# A minibinder against vacuolar protein-sorting-associated protein 25

The starting design is a 93-residue minibinder that lays a loop and its fourth and fifth helices against vacuolar protein-sorting-associated protein 25 from Dothideomycetes. All structures and effects on binding described here are computed, and none has been tested experimentally.

Target: MATASPLPSNFSTSSTLPPTTTQPAASTGFQFPPHYSFPPFFTLQPTASTRSSQLLSWSTLIQSYCRHHRIFTLSLIDALETPLFNNTALRRRLSLRDAKTILTWMSTPEGGNRVEFINASKSKKAAVEEEGGRCWIFWRRPEEWSAVLEEWVDRTGQKGTVLTLYEIVEGDASRKEEFWGMDLELLMRSLGVSVKRGKAQIFGGEGSEGVKFF

Starting design: MKEKLEAILKELKEIQEEMKKNGPDLKLYKKFLKYLKRYGITEKDKKKLDSILGLDFGTISAFADWAKEGDENWWHFVEFSIKRIEKYLKENS

Modelled complex:
Amino acid sequence: MATASPLPSNFSTSSTLPPTTTQPAASTGFQFPPHYSFPPFFTLQPTASTRSSQLLSWSTLIQSYCRHHRIFTLSLIDALETPLFNNTALRRRLSLRDAKTILTWMSTPEGGNRVEFINASKSKKAAVEEEGGRCWIFWRRPEEWSAVLEEWVDRTGQKGTVLTLYEIVEGDASRKEEFWGMDLELLMRSLGVSVKRGKAQIFGGEGSEGVKFF
Amino acid sequence: MKEKLEAILKELKEIQEEMKKNGPDLKLYKKFLKYLKRYGITEKDKKKLDSILGLDFGTISAFADWAKEGDENWWHFVEFSIKRIEKYLKENS
């Protein structure tokens, strides 16, 4: 669920600089932090301590924005034109260089391994041309998703049953869960963690997998 | 805390007027820091102020480095801070 931009309105009273409010109370209203309305936030600073704090703030914003909109992958180039990186009310946008720096930092242990760039994953030449800057945004990493899925299965009484991958990410029973709409590749990685821990078993062949939780 | 915020707001507005007349100046930033200390802004007060301003990725003292990168950063800090404090006071009046 990658929405173009929220249409914020009167939803945030803690900010004196409303970011892009153009509508009354938007139904999906993502609440940007106050520093989103601080124009210098959009230029990474050279001083090491300030830069480190700024990177952490951007990482938190990226993760919360993606969580709110159920975004699991991000195209860096496309994101530069979205409210995530482009505050049109301030006429401020992250540069490509700064956005790449932030995402790269998030992909390191220091940045919490919250980003993983998608490269060389394509096997066919025709599918490769659009890979510049695509990345996973791990507002939950696969090991964290593993725990969420295990809790969901337990809470809904589905231990011991076989669930298809599609029942998990597209099914009516999971429609309100944060993993609804998740890419099947990410789901399989997350289930793999549960399998390694002895909490689940995967059945079937490619394209028809099922999972059973214990 | 209301009285402290009103005093800070007044000082920021005076600084803003000086910047309009004479341009941004790092000395004004240092003057603001000295004002906070002289007025008796405690560490608890500073934590509350940081929360109100929403600048938790940089301390007030680190803002001088931002000003070195361009006069408009200091201008934006003062303008942003005034708006944030005014909104807070209005909502808590």

From the binder's loop, Phe57 reaches target His35, Phe38, Phe41, Ser53, Gln54 and Ser57. On helix 4, Trp66 lies against target Phe38, Pro40, Gln45 and Thr50, while Asp65 and Glu69 meet target Thr47 and Pro46, respectively. Helix 5 spreads Asn73, His76, Phe80 and Arg84 over the target stretch from Pro34 to Pro40, and its Glu72 pairs with target Arg92. Each mutant is made from the best design so far, called the reference, and compared with it.

1. Asp56Leu, Glu72Lys and His76Phe together score far below the starting design. Loop residue Asp56 only grazes the target, but Glu72 and His76 hold target Arg92 through a salt bridge and a hydrogen bond. The mutant cannot be placed reliably, plausibly because lysine repels the arginine and phenylalanine cannot replace the hydrogen bond.

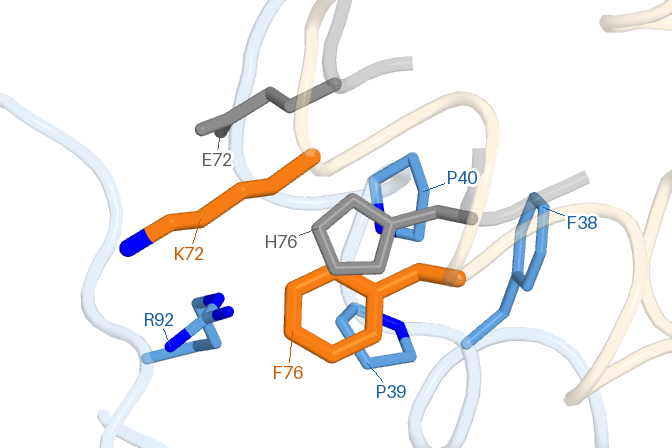
His76Phe and Glu72Lys beside target Phe38, Pro39, Pro40 and Arg92, with old side chains gray, new ones orange and target residues blue. These views use one predicted model apiece and draw its polar contacts as dashes; some don't hold up in repeat predictions, and the text doesn't count them.

2. Phe77Asp and Tyr88Phe, both on helix 5, are predicted to impair binding severely. Phe77 just brushes target Phe38, Tyr88 has no stable contact, and the mutant has no dependable pose. The cost may come from putting a charge beside a hydrophobic patch, or from disturbing the binder's own packing.

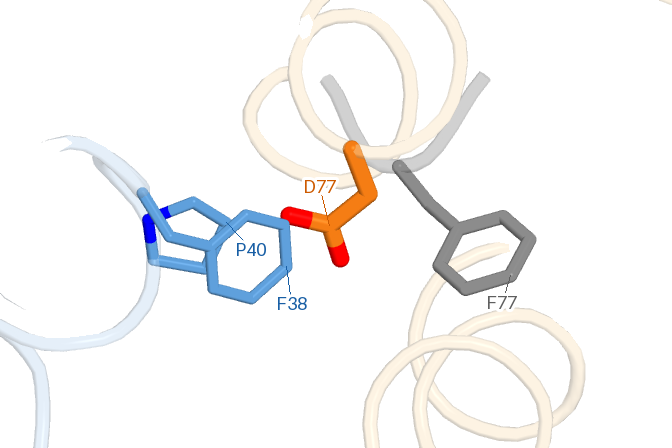
Phe77Asp, overlaid on the reference pose, near target Phe38 and Pro40.

3. With Thr59Ser, Ala62Asn and Trp66Tyr, the predicted effect is strongly positive, and this mutant becomes the reference. Neither Ser59 nor Asn62 steadily touches the target. The smaller Tyr66 keeps target Phe38 and Thr50 but gives up target Pro40 and Gln45, which binder Phe57 picks up. The backbone hydrogen bond to target Ser53 passes from binder Phe57 to Asp56, and binder Gly54 and Leu55 lose their contacts. Tyrosine may leave Phe57 room to settle, though the three mutations share the credit.

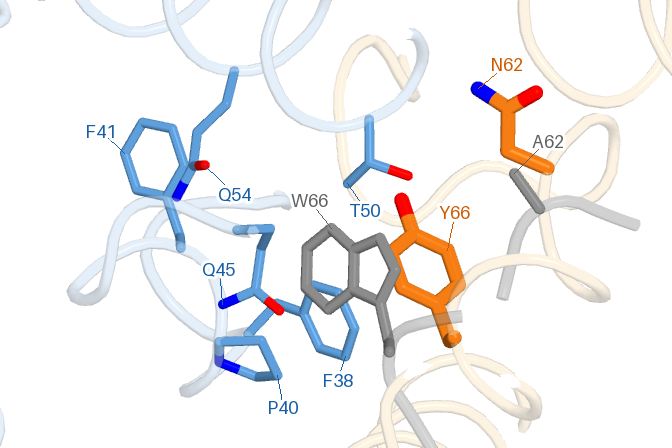
Trp66Tyr and Ala62Asn with target Phe38, Pro40, Phe41, Gln45, Thr50 and Gln54.

4. Leu26Lys and Lys48Glu score above the reference, and both are carried forward. They sit on helices 2 and 3, with no persistent target contact before or after, so the interface does not explain the gain.

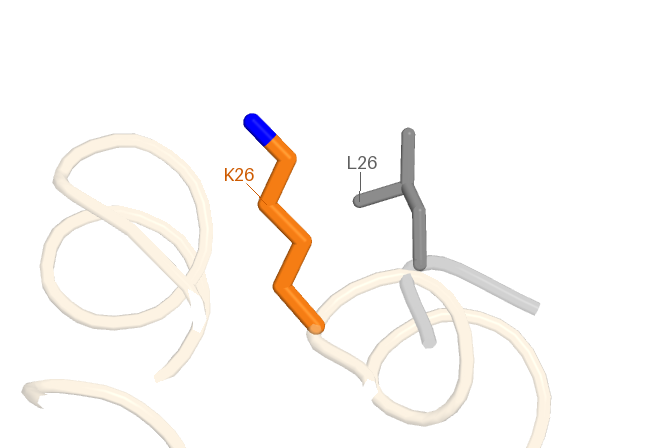
Leu26Lys, with no target residue near enough to draw.

5. The mutant with Leu53Phe and Tyr66Gly is far inferior by the score. Binder position 53, on helix 3, skims target Pro34 with either side chain. Glycine removes the ring that rests on target Phe38 and Thr50, and the binder shifts, costing Phe57, His76 and Phe80 some packing too. The missing ring is the likelier cause, and glycine may also loosen helix 4.

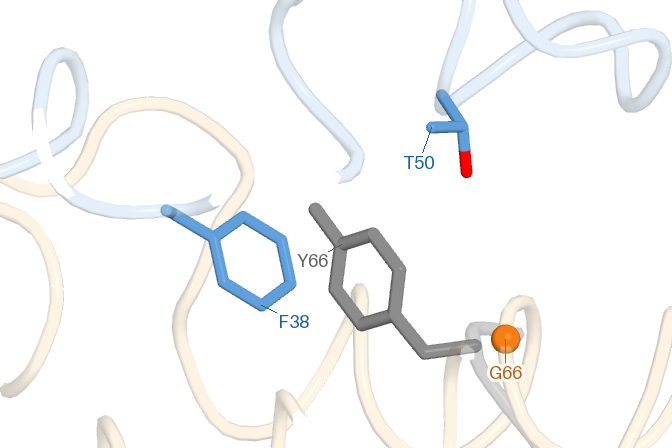
Tyr66Gly opposite target Phe38 and Thr50.

6. Phe57Leu with Glu69Asn is predicted to diminish binding sharply. Asn69 keeps glutamate's contacts with target Pro46 and Thr47 and adds a hydrogen bond to target Gln45. Leu57, however, no longer reaches target Phe38, Pro40, Gln45 or Thr50, and helix 5 also loses packing. Leucine probably cannot fill a site that suits a broad, flat ring.

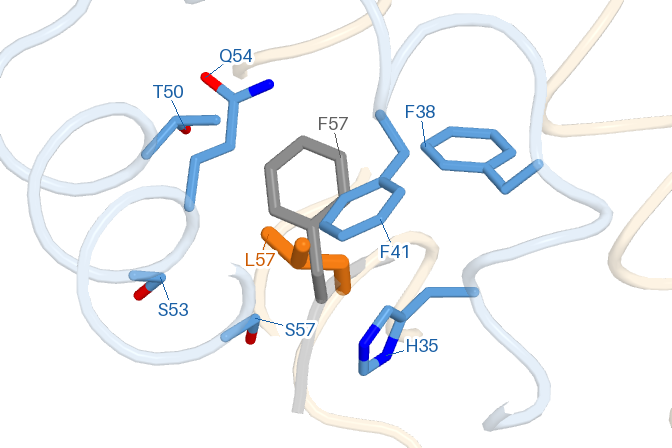
Phe57Leu among target His35, Phe38, Phe41, Thr50, Ser53 and Gln54.

7. Glu69Asp and Asn73Arg have a strongly negative predicted effect. In the reference, Glu69 hydrogen-bonds to target Thr47, while Asn73 sits on target Pro40 and bonds to target Gln45. No reliable pose emerges for the mutant. Aspartate may be too short for its partner, or arginine too bulky for asparagine's place.

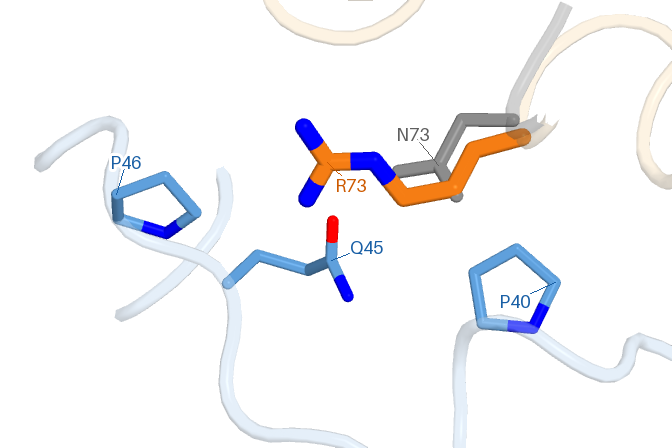
Asn73Arg, overlaid on the reference pose, with target Pro40, Gln45 and Pro46.

8. Phe57Tyr plus Arg84Ile scores far below the reference. Ile84 still lies against target Pro34, as arginine does. Tyr57 keeps much of the phenylalanine site and gains a backbone hydrogen bond to target Ser57, but loses target Pro40 and Gln45. New packing by binder Asp56 and Asp65 does not make up the difference. Perhaps the hydroxyl stops the ring from seating fully.

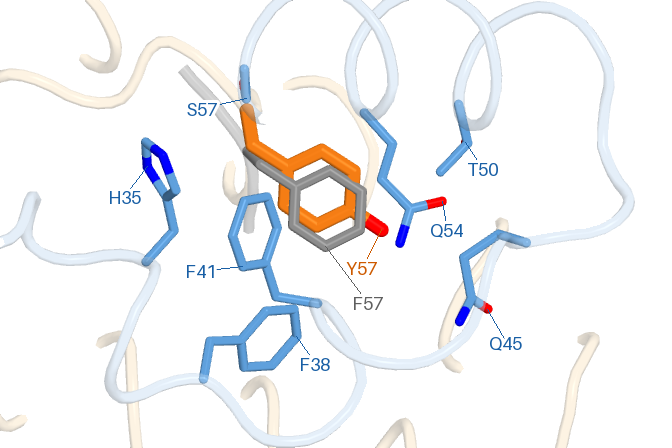
Phe57Tyr with target His35, Phe38, Phe41, Gln45 and Ser57.

9. Phe57Tyr, now paired with Glu69Leu, is inferior by the score. Tyr57 again misses target Pro40 and Gln45. Leu69 touches target Gln45 and Pro46 but cannot hydrogen-bond to target Thr47, and binder His76 loses its bond to target Arg92. The repeated pattern suggests that tyrosine fits less well than phenylalanine, although neither mutant tests it alone.

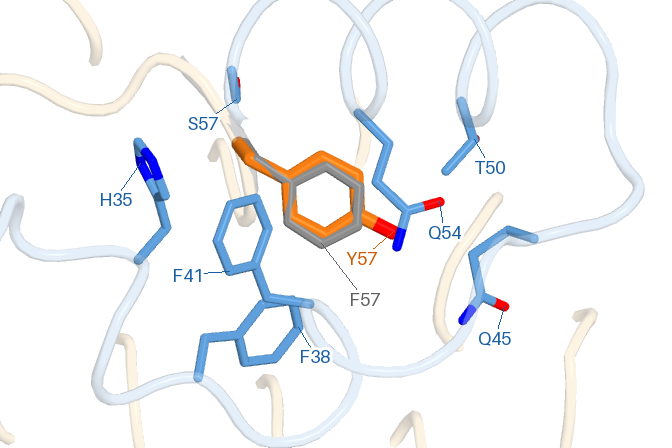
Phe57Tyr amid target His35, Phe38, Phe41, Gln45, Thr50 and Gln54.

10. For Asp56Ala, Phe57Ile and His76Asn, the predicted effect is strongly negative. The model finds no trustworthy placement. Asp56 bonds to target Ser53 through its backbone, which alanine could also do. Suspicion therefore falls on losing the Phe57 ring and the His76 ring, which covers target Phe38, Pro39 and Pro40.

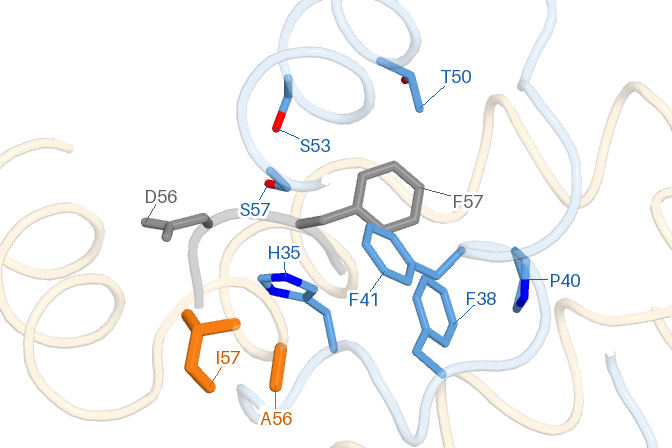
Phe57Ile and Asp56Ala, overlaid on the reference pose, with target His35, Phe38, Pro40, Phe41 and Ser53.

11. Asp65Ser, Glu69Tyr and Phe80Trp are predicted to impair binding greatly. In the reference, the two acids hydrogen-bond to target Thr50 and Thr47, and Phe80 rests on target Pro34, His35, Ser37 and Phe38. The mutant's pose is uncertain, but it may lose those bonds or crowd the Phe80 site with the larger indole.

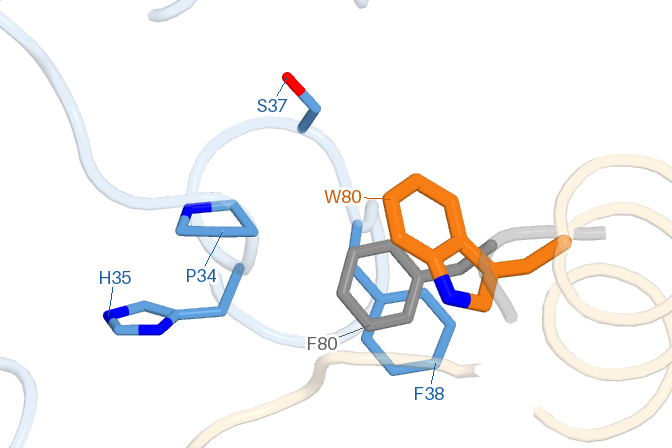
Phe80Trp against target Pro34, His35, Ser37 and Phe38.

12. Glu69Met with Glu72Ala scores below the reference. Met69 lies along target Gln45, Thr47 and Thr50 without glutamate's hydrogen bond. Ala72 drops the salt bridge to target Arg92, and binder His76 lets go of that arginine too. Nonpolar packing seems a poor exchange for these polar links.

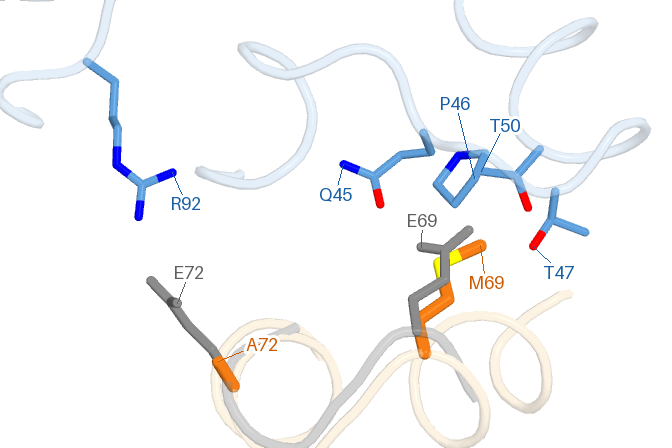
Glu69Met and Glu72Ala with target Gln45, Pro46, Thr47, Thr50 and Arg92.

13. Glu72Gln, Asn73Leu and His76Met give a mutant that is far inferior by the score. Its position on the target is unresolved. The mutations remove the charge facing target Arg92 and the groups that hydrogen-bond to target Gln45 and Arg92, so helix 5 probably needs more than side chains of similar size.

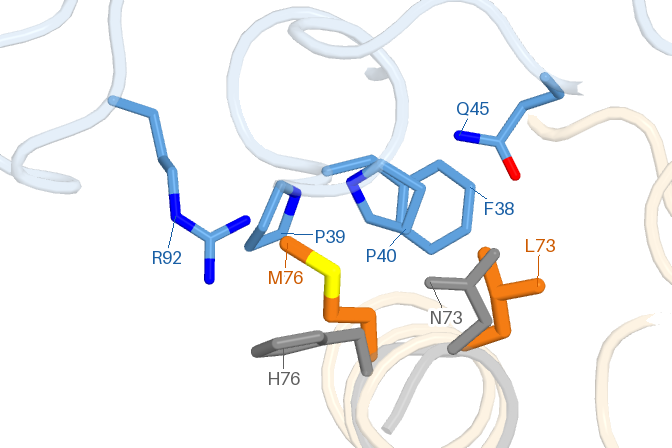
His76Met and Asn73Leu, overlaid on the reference pose, with target Phe38, Pro39, Pro40, Gln45 and Arg92.

14. Glu43Lys, Tyr66Trp and Glu72Asp are predicted to diminish binding. Binder position 43, on helix 3, makes no lasting contact either way. Trp66 keeps target Phe38 and Thr50 and regains target Gln45, while Asp72 loses the salt bridge and binder Phe80 leaves target His35. Aspartate is probably too short to reach target Arg92, though the returning tryptophan may also contribute.

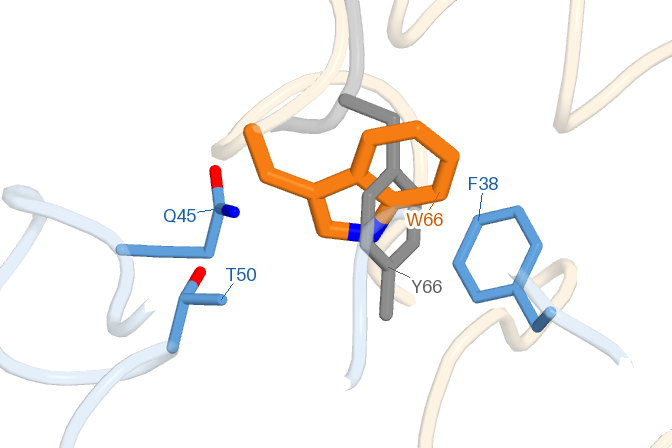
Tyr66Trp with target Phe38, Gln45 and Thr50, the old binder overlaid on the new pose.

15. Phe57Thr, Asp65His and Phe77Val score far below the reference. Both phenylalanines lean on target Phe38 in the reference, and Asp65 bonds to target Thr50. The mutant yields no convincing pose, perhaps because small, branched side chains cannot cover the surface that the rings do.

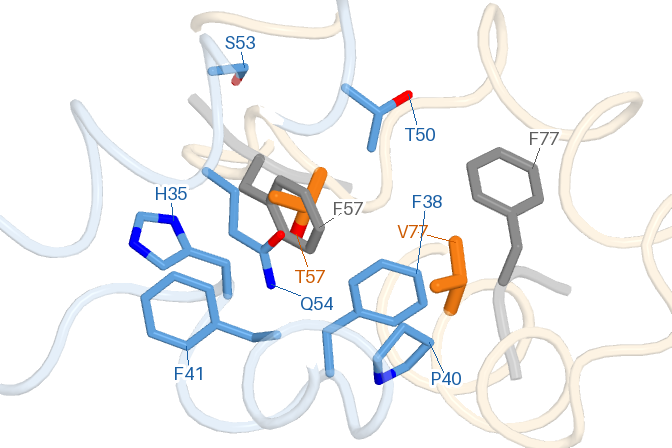
Phe57Thr and Phe77Val, overlaid on the reference pose, with target His35, Phe38, Pro40, Phe41 and Thr50.

The best design is mutant 4, which carries Leu26Lys, Lys48Glu, Thr59Ser, Ala62Asn and Trp66Tyr. It scores far above the start, and its interface is modeled with confidence.

Final design: MKEKLEAILKELKEIQEEMKKNGPDKKLYKKFLKYLKRYGITEKDKKELDSILGLDFGSISNFADYAKEGDENWWHFVEFSIKRIEKYLKENS

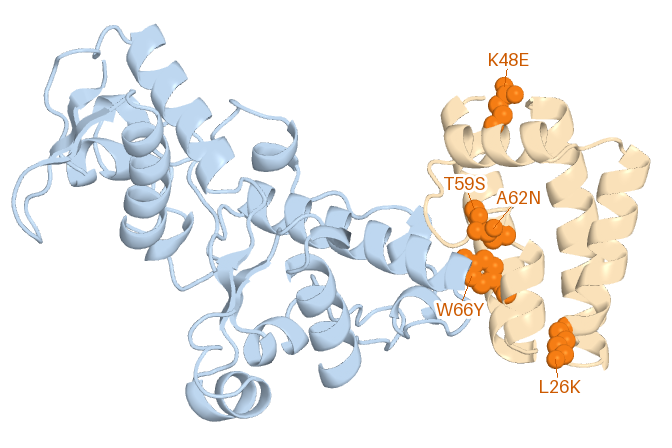
The final complex, with the target pale blue, the binder pale orange and side chains that differ from the start as orange spheres.

The predictions favor a binder that surrounds target Phe38 and its neighboring prolines with rings. Binder Phe57 is central, reaching target Pro40 and Gln45 when Tyr66 sits beside it, and binder His76, Phe77 and Phe80 complete the cover, with Arg84 against target Pro34. Around this patch, they favor polar side chains of matching length: Glu72 and His76 for target Arg92, Asn73 for target Gln45, Glu69 for target Thr47 and Asp65 for target Thr50.

Because the mutations always come in groups, these preferences for single positions remain inferences. With that caution, the predictions argue against shrinking binder Phe57 or giving it a hydroxyl, removing the ring at 66, placing a charge at 77, enlarging 73 or 80, and shortening, neutralizing or reversing the glutamate at 72.